Designing a Minibinder for a Campylobacterales Four-Helix Bundle Protein

A helical surface that mixes positive charge with exposed hydrocarbon poses a chemical problem: a partner must cover the nonpolar groups without stripping water from charges it cannot compensate. The target here, a four-helix bundle protein from Campylobacterales, presents such a surface, with arginines and lysines set among aromatic and aliphatic side chains.

The target sequence, which may be one domain of the protein, is: MGVSKEENSKRLRYIRLLGRFISGIIAWLSKADHPTKEQYDQKVDMNFRFLEKNEAVKLYKDEYTELEALGQKILDFRAGDETIETIKEELFYAQNQLEKRINARRYKKSKHDNHANDGW

The starting binder, a three-helix design of 68 residues, is: QSLEEIKHEKVLSKLKEIYKIYEENKEKYSEEEKEDFEFLEKLIENAENYVLEELKFKHDYFLDIVEQ

Structure prediction before any mutation:
Amino acid sequence: MGVSKEENSKRLRYIRLLGRFISGIIAWLSKADHPTKEQYDQKVDMNFRFLEKNEAVKLYKDEYTELEALGQKILDFRAGDETIETIKEELFYAQNQLEKRINARRYKKSKHDNHANDGW
Amino acid sequence: QSLEEIKHEKVLSKLKEIYKIYEENKEKYSEEEKEDFEFLEKLIENAENYVLEELKFKHDYFLDIVEQ
Repeated sequence: MGVSKEENSKRLRYIRLLGRFISGIIAWLSKADHPTKEQYDQKVDMNFRFLEKNEAVKLYKDEYTELEALGQKILDFRAGDETIETIKEELFYAQNQLEKRINARRYKKSKHDNHANDGW
Repeated sequence: QSLEEIKHEKVLSKLKEIYKIYEENKEKYSEEEKEDFEFLEKLIENAENYVLEELKFKHDYFLDIVEQ
């Protein structure tokens, strides 16, 4: 027996929060009117504080290498001095590649994401 | 009103409900959680500055806190 019910729940919560953190930053970059590096840094800082408070992050990160790599790329760009254009290009490309691999390995469909009135 | 604006309003409404639960039960929460809820209050006040996906992130985070 590998993982307790509680450990698995923590892992699933971490994965969901990590995914939401990533999609939040990238969606903001896509939709913002003339985003600046300062605004990018602020968005990352504010959102990462909620992710880093989750102890499960340290316990389970190795199981989701590609997702963790994308999250780390967001943090690396926060710490760096790349232009917002470079950041957008690299993050949009990385997200597209991750989506392609997820779709190729899709285990189940999410009914909630495709509802016309509620796209949760 | 666009579909995305409708979804944004729906998630914002859910965040307001979560904040109300916090306010009504404030003594249940740690000081760290109270700091997070202070941020949530400010996010709600400035919701137009957040895209839908950011609101969904906060919703997932705060929902678990109030349901525990």

All structures and binding outcomes described here are computed, and none comes from an experiment.

In the starting model, the binder's third helix lies along the target from Lys31 to Arg13, while its second helix meets target Met46, Phe50 and Lys53. Each variant is made from, and compared with, the best design so far, called the template.

1. Swap in V51K and the binder is predicted to end up much weaker. Binder Val51, in the loop before the third helix, rests against target Ala27, Trp28 and Lys31. The lysine keeps only the contact with Lys31, and binder Glu54 also stops packing against target Lys43. This patch probably suits a compact nonpolar group better than a long cation beside another lysine. The template is unchanged.

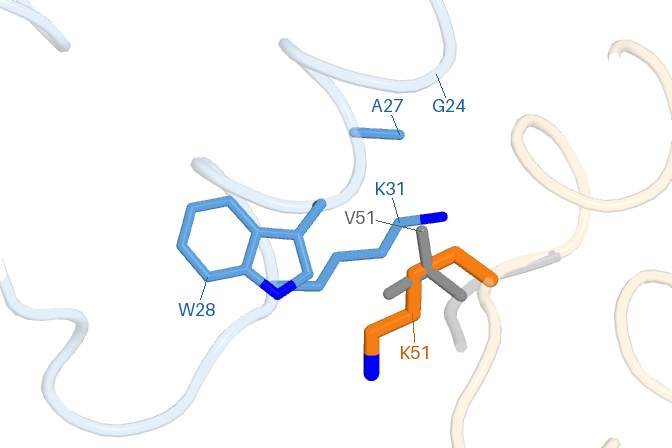
V51K near target Gly24, Ala27, Trp28 and Lys31, with the old side chain gray, the new one orange and target residues blue. The close-ups each come from a single predicted structure, whose polar contacts are dashed; the text goes by what most predictions agree on, which may be fewer bonds.

2. For Y50R, the computation gives much weaker binding. Tyr50, in the same binder loop, only grazes target Lys43 and Met46. Arginine brings a positive charge close to Lys43, and binder Val11 and His59 lose their contacts with target Trp120. Repulsion is a plausible cause, suggesting that even a marginal position is sensitive to its neighbors' charge. Tyr50 stays.

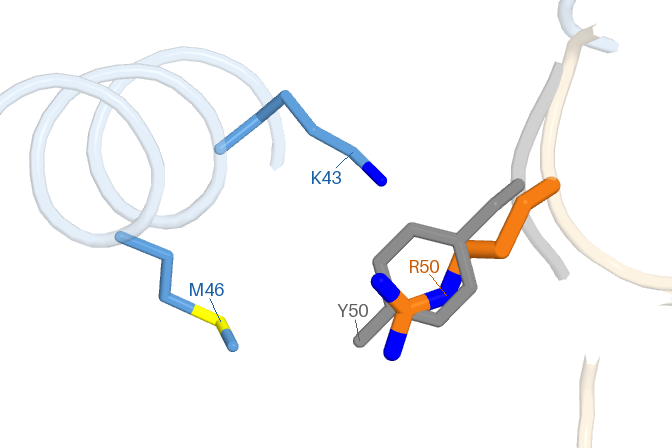
Y50R beside target Lys43 and Met46.

3. E32S leaves the binder stronger in the prediction. Glu32, on the binder's second helix, scarcely reaches target Lys53, whereas the short serine hydrogen-bonds to it. Elsewhere, binder Tyr50 settles against target Met46, while binder Val11 and Lys56 leave target Trp120 and binder Phe57 leaves target Phe50. The new hydrogen bond may help, but it is hard to separate from these shifts. This variant becomes the template.

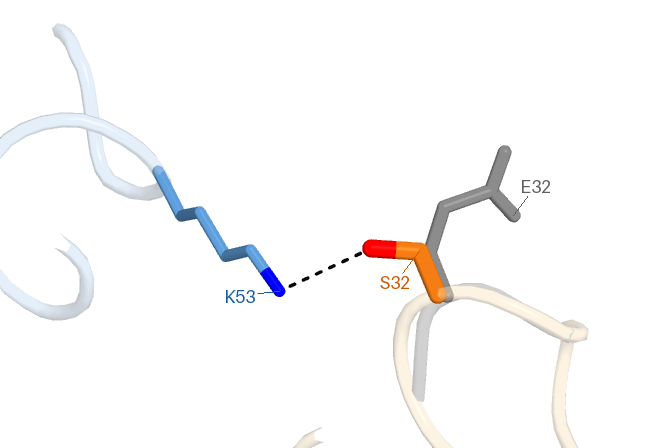
E32S beside target Lys53.

4. With K56Y swapped in, the binder is expected to be much weaker. Lys56, on the binder's third helix, lies against target Arg20 despite their like charges. Tyrosine removes that apparent conflict, yet the variant has no reliable bound arrangement. The flexible lysine chain may fit alongside the arginine in a way that a rigid ring cannot, and it is retained.

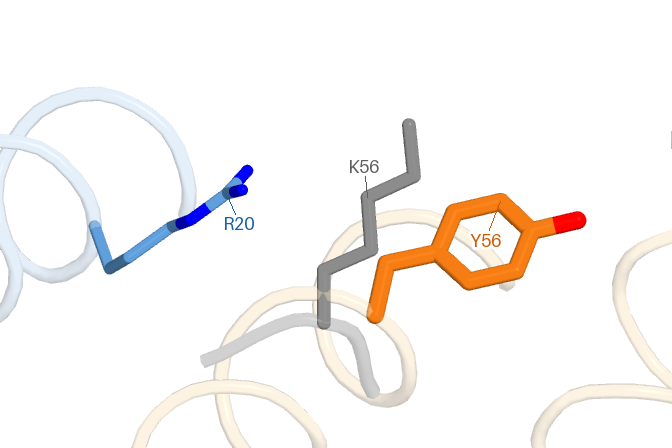
K56Y near target Arg20.

5. Computed for F57W is weaker binding to the target. Binder Phe57 sits in the middle of the site, among target Leu17, Arg20, Phe21 and Asn47. Tryptophan reaches target Phe50 but gives up Phe21, while binder Lys56 parts from target Arg20 and binder Tyr50 from target Met46. The larger ring seems to fit this space less well and to disturb its neighbors. The template keeps Phe57.

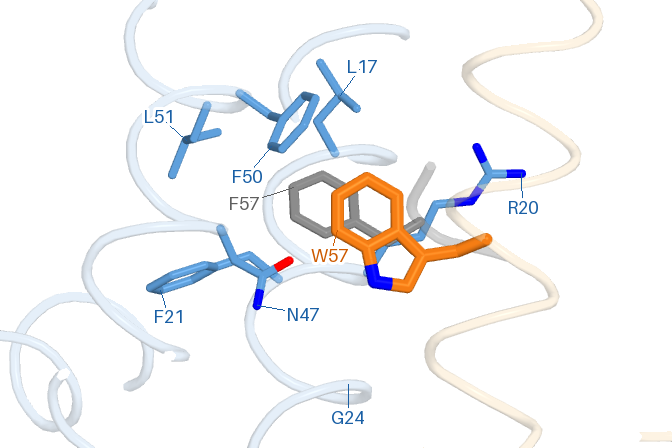
F57W among target Leu17, Arg20, Phe21, Gly24, Asn47, Phe50 and Leu51.

6. F62R makes for a much weaker binder in the model. Phe62, on the binder's third helix, packs against target Phe50. With arginine there, the binder cannot be placed with confidence, so no new contacts can be described. Trading an aromatic ring for a cation is probably costly beside a nonpolar patch on an already basic surface. The edit is dropped.

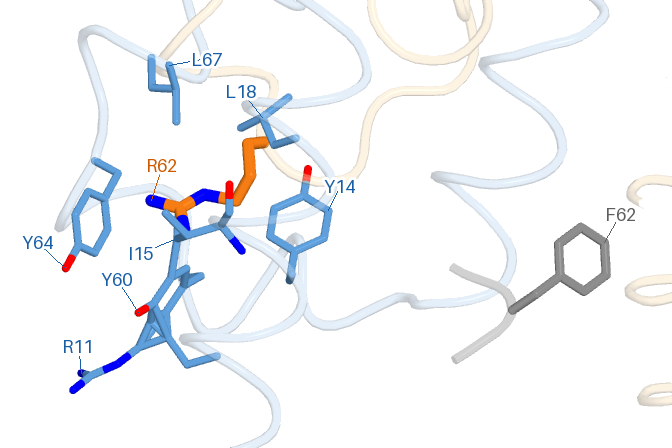
F62R, with the variant laid onto the earlier design's pose and target Arg11, Tyr14, Ile15, Leu18, Tyr60, Tyr64 and Leu67 drawn.

7. Swap in Y61K and predicted binding falls sharply. In the template, the neighboring binder residue Tyr61 spans target Leu17 and Phe50. The lysine variant yields no dependable model of the complex. A broad ring presumably covers these hydrophobic side chains better than a narrow, charged chain can. Tyr61 is kept.

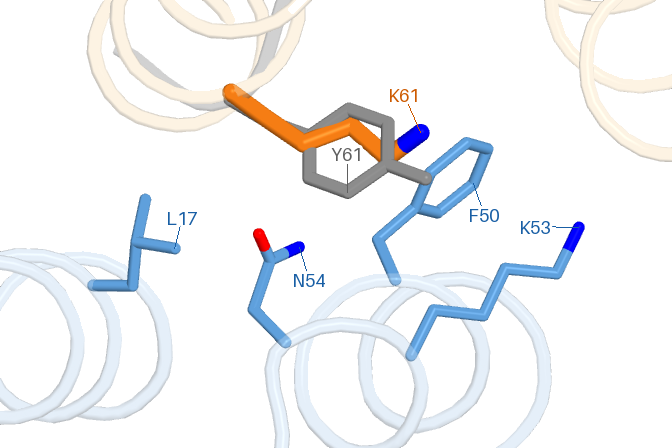
Y61K, with the variant laid onto the earlier design's pose, near target Leu17, Phe50, Lys53 and Asn54.

8. For F39A, the computed result is much weaker binding. Phe39 projects from the binder's second helix onto target Met46 and Phe50. Alanine makes no consistent contact with the target, and a salt bridge from binder Asp60 to target Arg16 also disappears. A methyl group is likely too small to shield the surface that the ring buries, so the template stands.

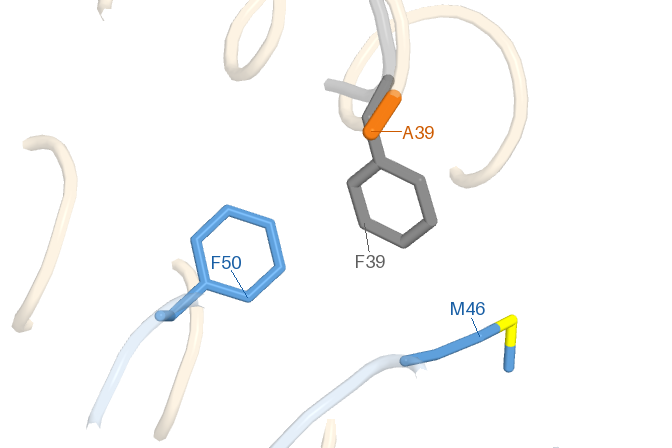
F39A opposite target Met46 and Phe50.

9. E54I leaves the binder much weaker by prediction. Glu54, early in the binder's third helix, lies against target Gly24 and Lys43 and forms a salt bridge with the latter. The isoleucine variant finds no well-defined position on the target. Isoleucine cannot pair with the lysine, and its branched shape may also sit poorly here. Glu54 remains.

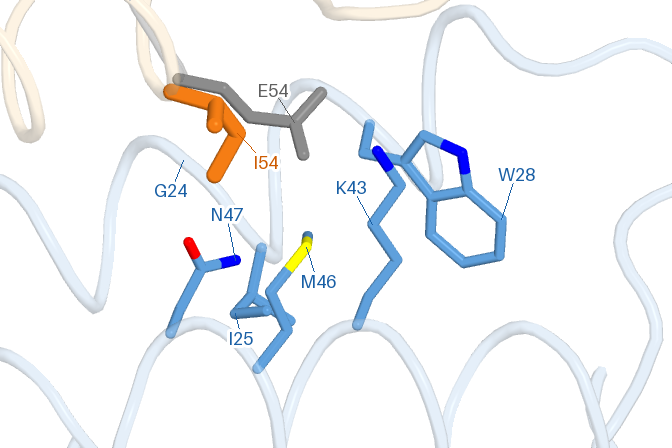
E54I, with the variant laid onto the earlier design's pose, near target Gly24, Ile25, Trp28, Lys43, Met46 and Asn47.

10. Swap in K58F and the modelled binder ends up stronger. Lys58, on the binder's third helix, hydrogen-bonds to target Asn47 and packs against target Phe50. Phenylalanine packs against both, and adjacent binder Phe57 now reaches target Phe50 and Leu51. In exchange, binder Ser32 loses its hydrogen bond to target Lys53, and binder Asp60 and Tyr61 stop packing against target Arg20 and Leu17, respectively. A fuller aromatic cluster, together with the removal of a positive charge, plausibly outweighs these losses. The template now carries E32S/K58F.

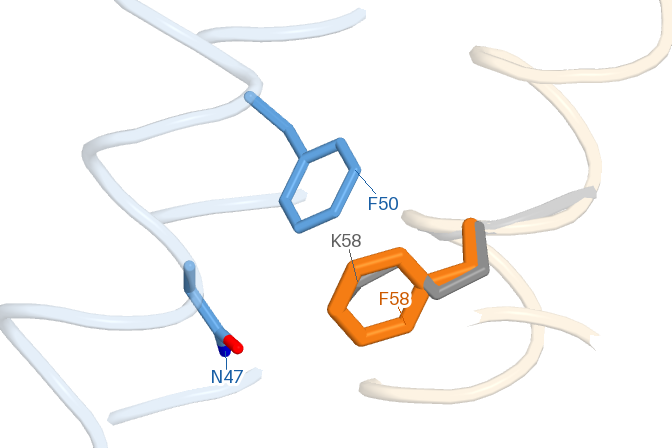
K58F against target Asn47 and Phe50.

11. Computed for E53I is much weaker binding. Glu53, near the start of the binder's third helix, touches target Ala27 and forms a salt bridge with target Lys31. Isoleucine packs instead against target Arg20, Ser23 and Gly24. Hydrogen bonds also appear from binder Glu54 to target Asn47 and, through backbone, between binder Lys56 and target Arg20. These additions apparently cannot make up for the lost charge pair, and the edit is discarded.

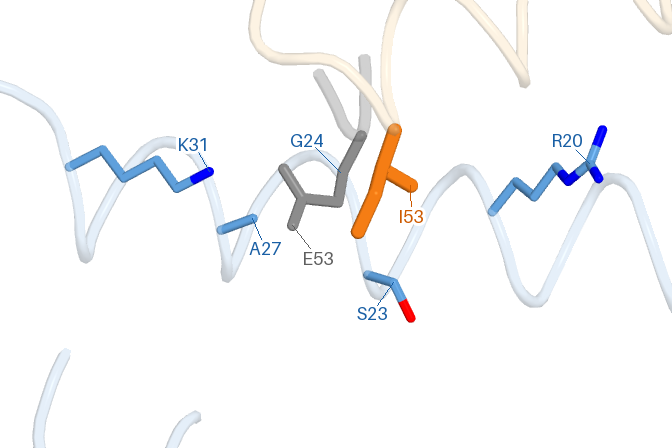
E53I near target Arg20, Ser23, Gly24, Ala27 and Lys31.

12. E4I leaves the binder with lower predicted affinity. Glu4 reaches from the binder's first helix to form its own salt bridge with target Lys31. Isoleucine has no lasting contact with the target. Binder Tyr61 regains target Leu17, but binder Asp60 and Asp64 no longer pack against target Arg16 and Arg13. The result again suggests that Lys31 favors acidic partners, and Glu4 is retained.

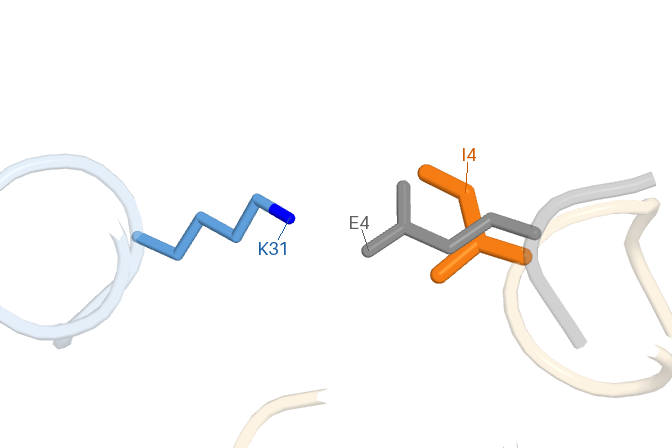
E4I near target Lys31.

13. With F62L swapped in, the binder is predicted to be weaker. Binder Phe62 by now only brushes target Phe50, and leucine makes no stable contact at all. Binder Phe58 loses target Asn47, although binder Ser32 and Tyr61 recover their contacts with target Lys53 and Leu17. Since both leucine and arginine fare worse, the ring may help support the neighboring aromatic side chains. Phe62 stays.

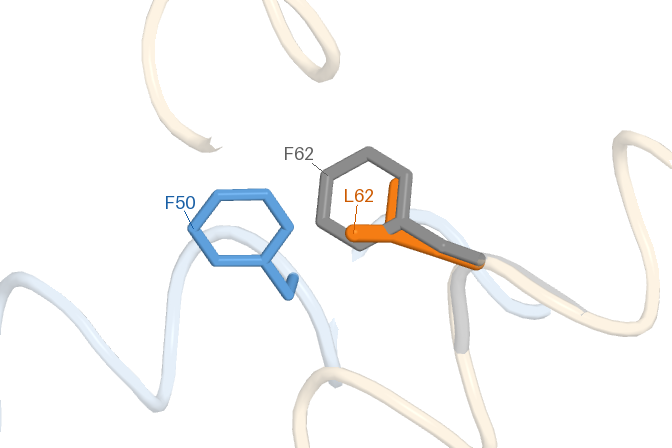
F62L near target Phe50.

14. For K56D, binding is computed to be much weaker. An acid in place of binder Lys56 might be expected to attract target Arg20, but the aspartate does not engage the target steadily. Binder Asp64 also stops packing against target Arg13, while binder Tyr61 gains target Leu17. Taken with K56Y, this suggests that a long, flexible chain matters more here than charge matching, although the contacts do not explain the size of the loss. The template is unchanged.

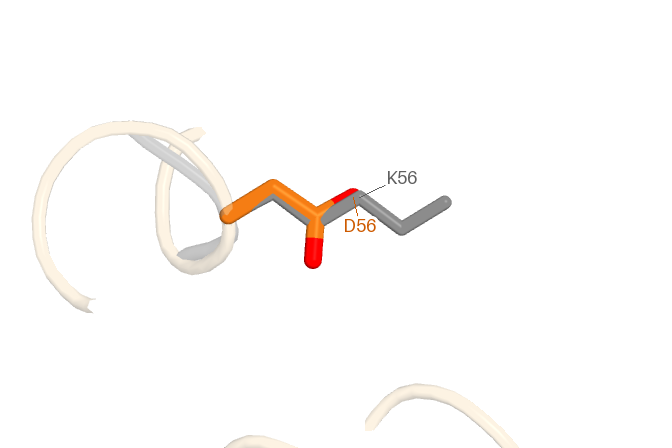
K56D, with the old binder laid onto the new pose and no target residue close enough to be drawn.

15. E54Q leaves the binder weaker in the model. Glutamine preserves the shape of binder Glu54 but removes its charge. It stays against target Gly24 and picks up Trp28, while losing target Lys43 and its salt bridge; binder Tyr61 again gains target Leu17. The loss is milder than with isoleucine in the earlier template, which suggests that both charge and shape contribute. Glu54 is kept.

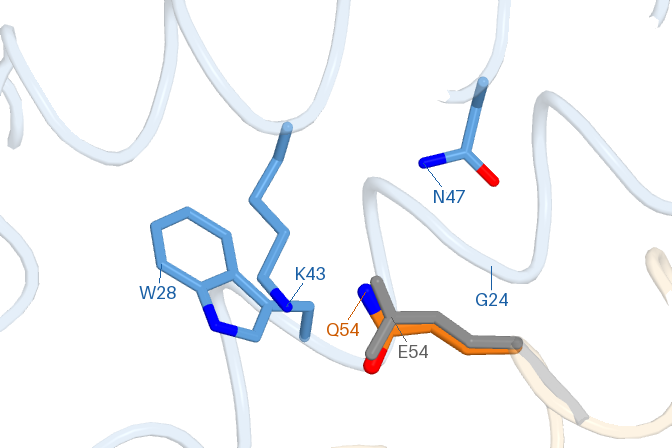
E54Q among target Gly24, Trp28, Lys43 and Asn47.

16. Swap in S32E and the binder is predicted to bind about as well as the template. Binder Ser32 now makes only a glancing contact with target Lys53, and the restored glutamate forms a salt bridge with it. An exposed ion pair may gain little over solvation by water. Serine remains, but its earlier advantage is not apparent once Phe58 is present.

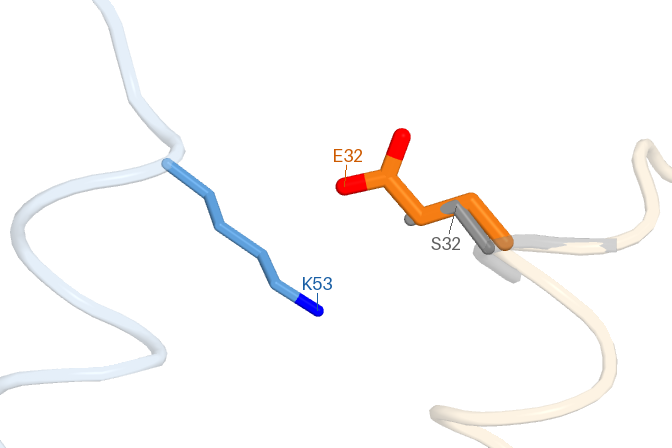
S32E beside target Lys53.

The best design overall carries E32S/K58F. It is predicted to bind much more strongly than the starting design, and its interface is modelled with confidence.

Its sequence is: QSLEEIKHEKVLSKLKEIYKIYEENKEKYSESEKEDFEFLEKLIENAENYVLEELKFFHDYFLDIVEQ

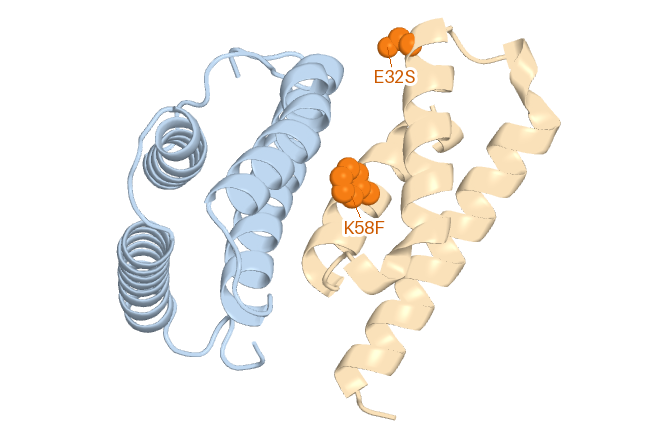
The whole final complex, with the target pale blue, the binder pale orange and the side chains that differ from the start shown as orange spheres.

For this target, the predictions favor an aromatic center with an acidic rim. Binder Phe39, Phe57, Phe58 and Tyr61 gather around target Phe50, with binder Phe62 at the margin. Position 57 prefers phenylalanine to tryptophan, and position 58 prefers it to lysine. In the binder loop, compact Val51 suits target Ala27 and Trp28. At the rim, binder Glu4 and Glu53 pair with target Lys31, and binder Glu54 with target Lys43. Binder Asp36, Asp60 and Asp64 pair with target Lys53, Arg20 and Arg13, though these positions are untested. Binder position 32 accepts serine or glutamate.

The predictions disfavor new positive charges at binder positions 50, 51, 61 and 62, smaller side chains at 39 and 62, and neutral replacements for the glutamates facing target Lys31 and Lys43. Charge matching has its limits, however: beside target Arg20, the models favor the long chain of binder Lys56 over either tyrosine or aspartate.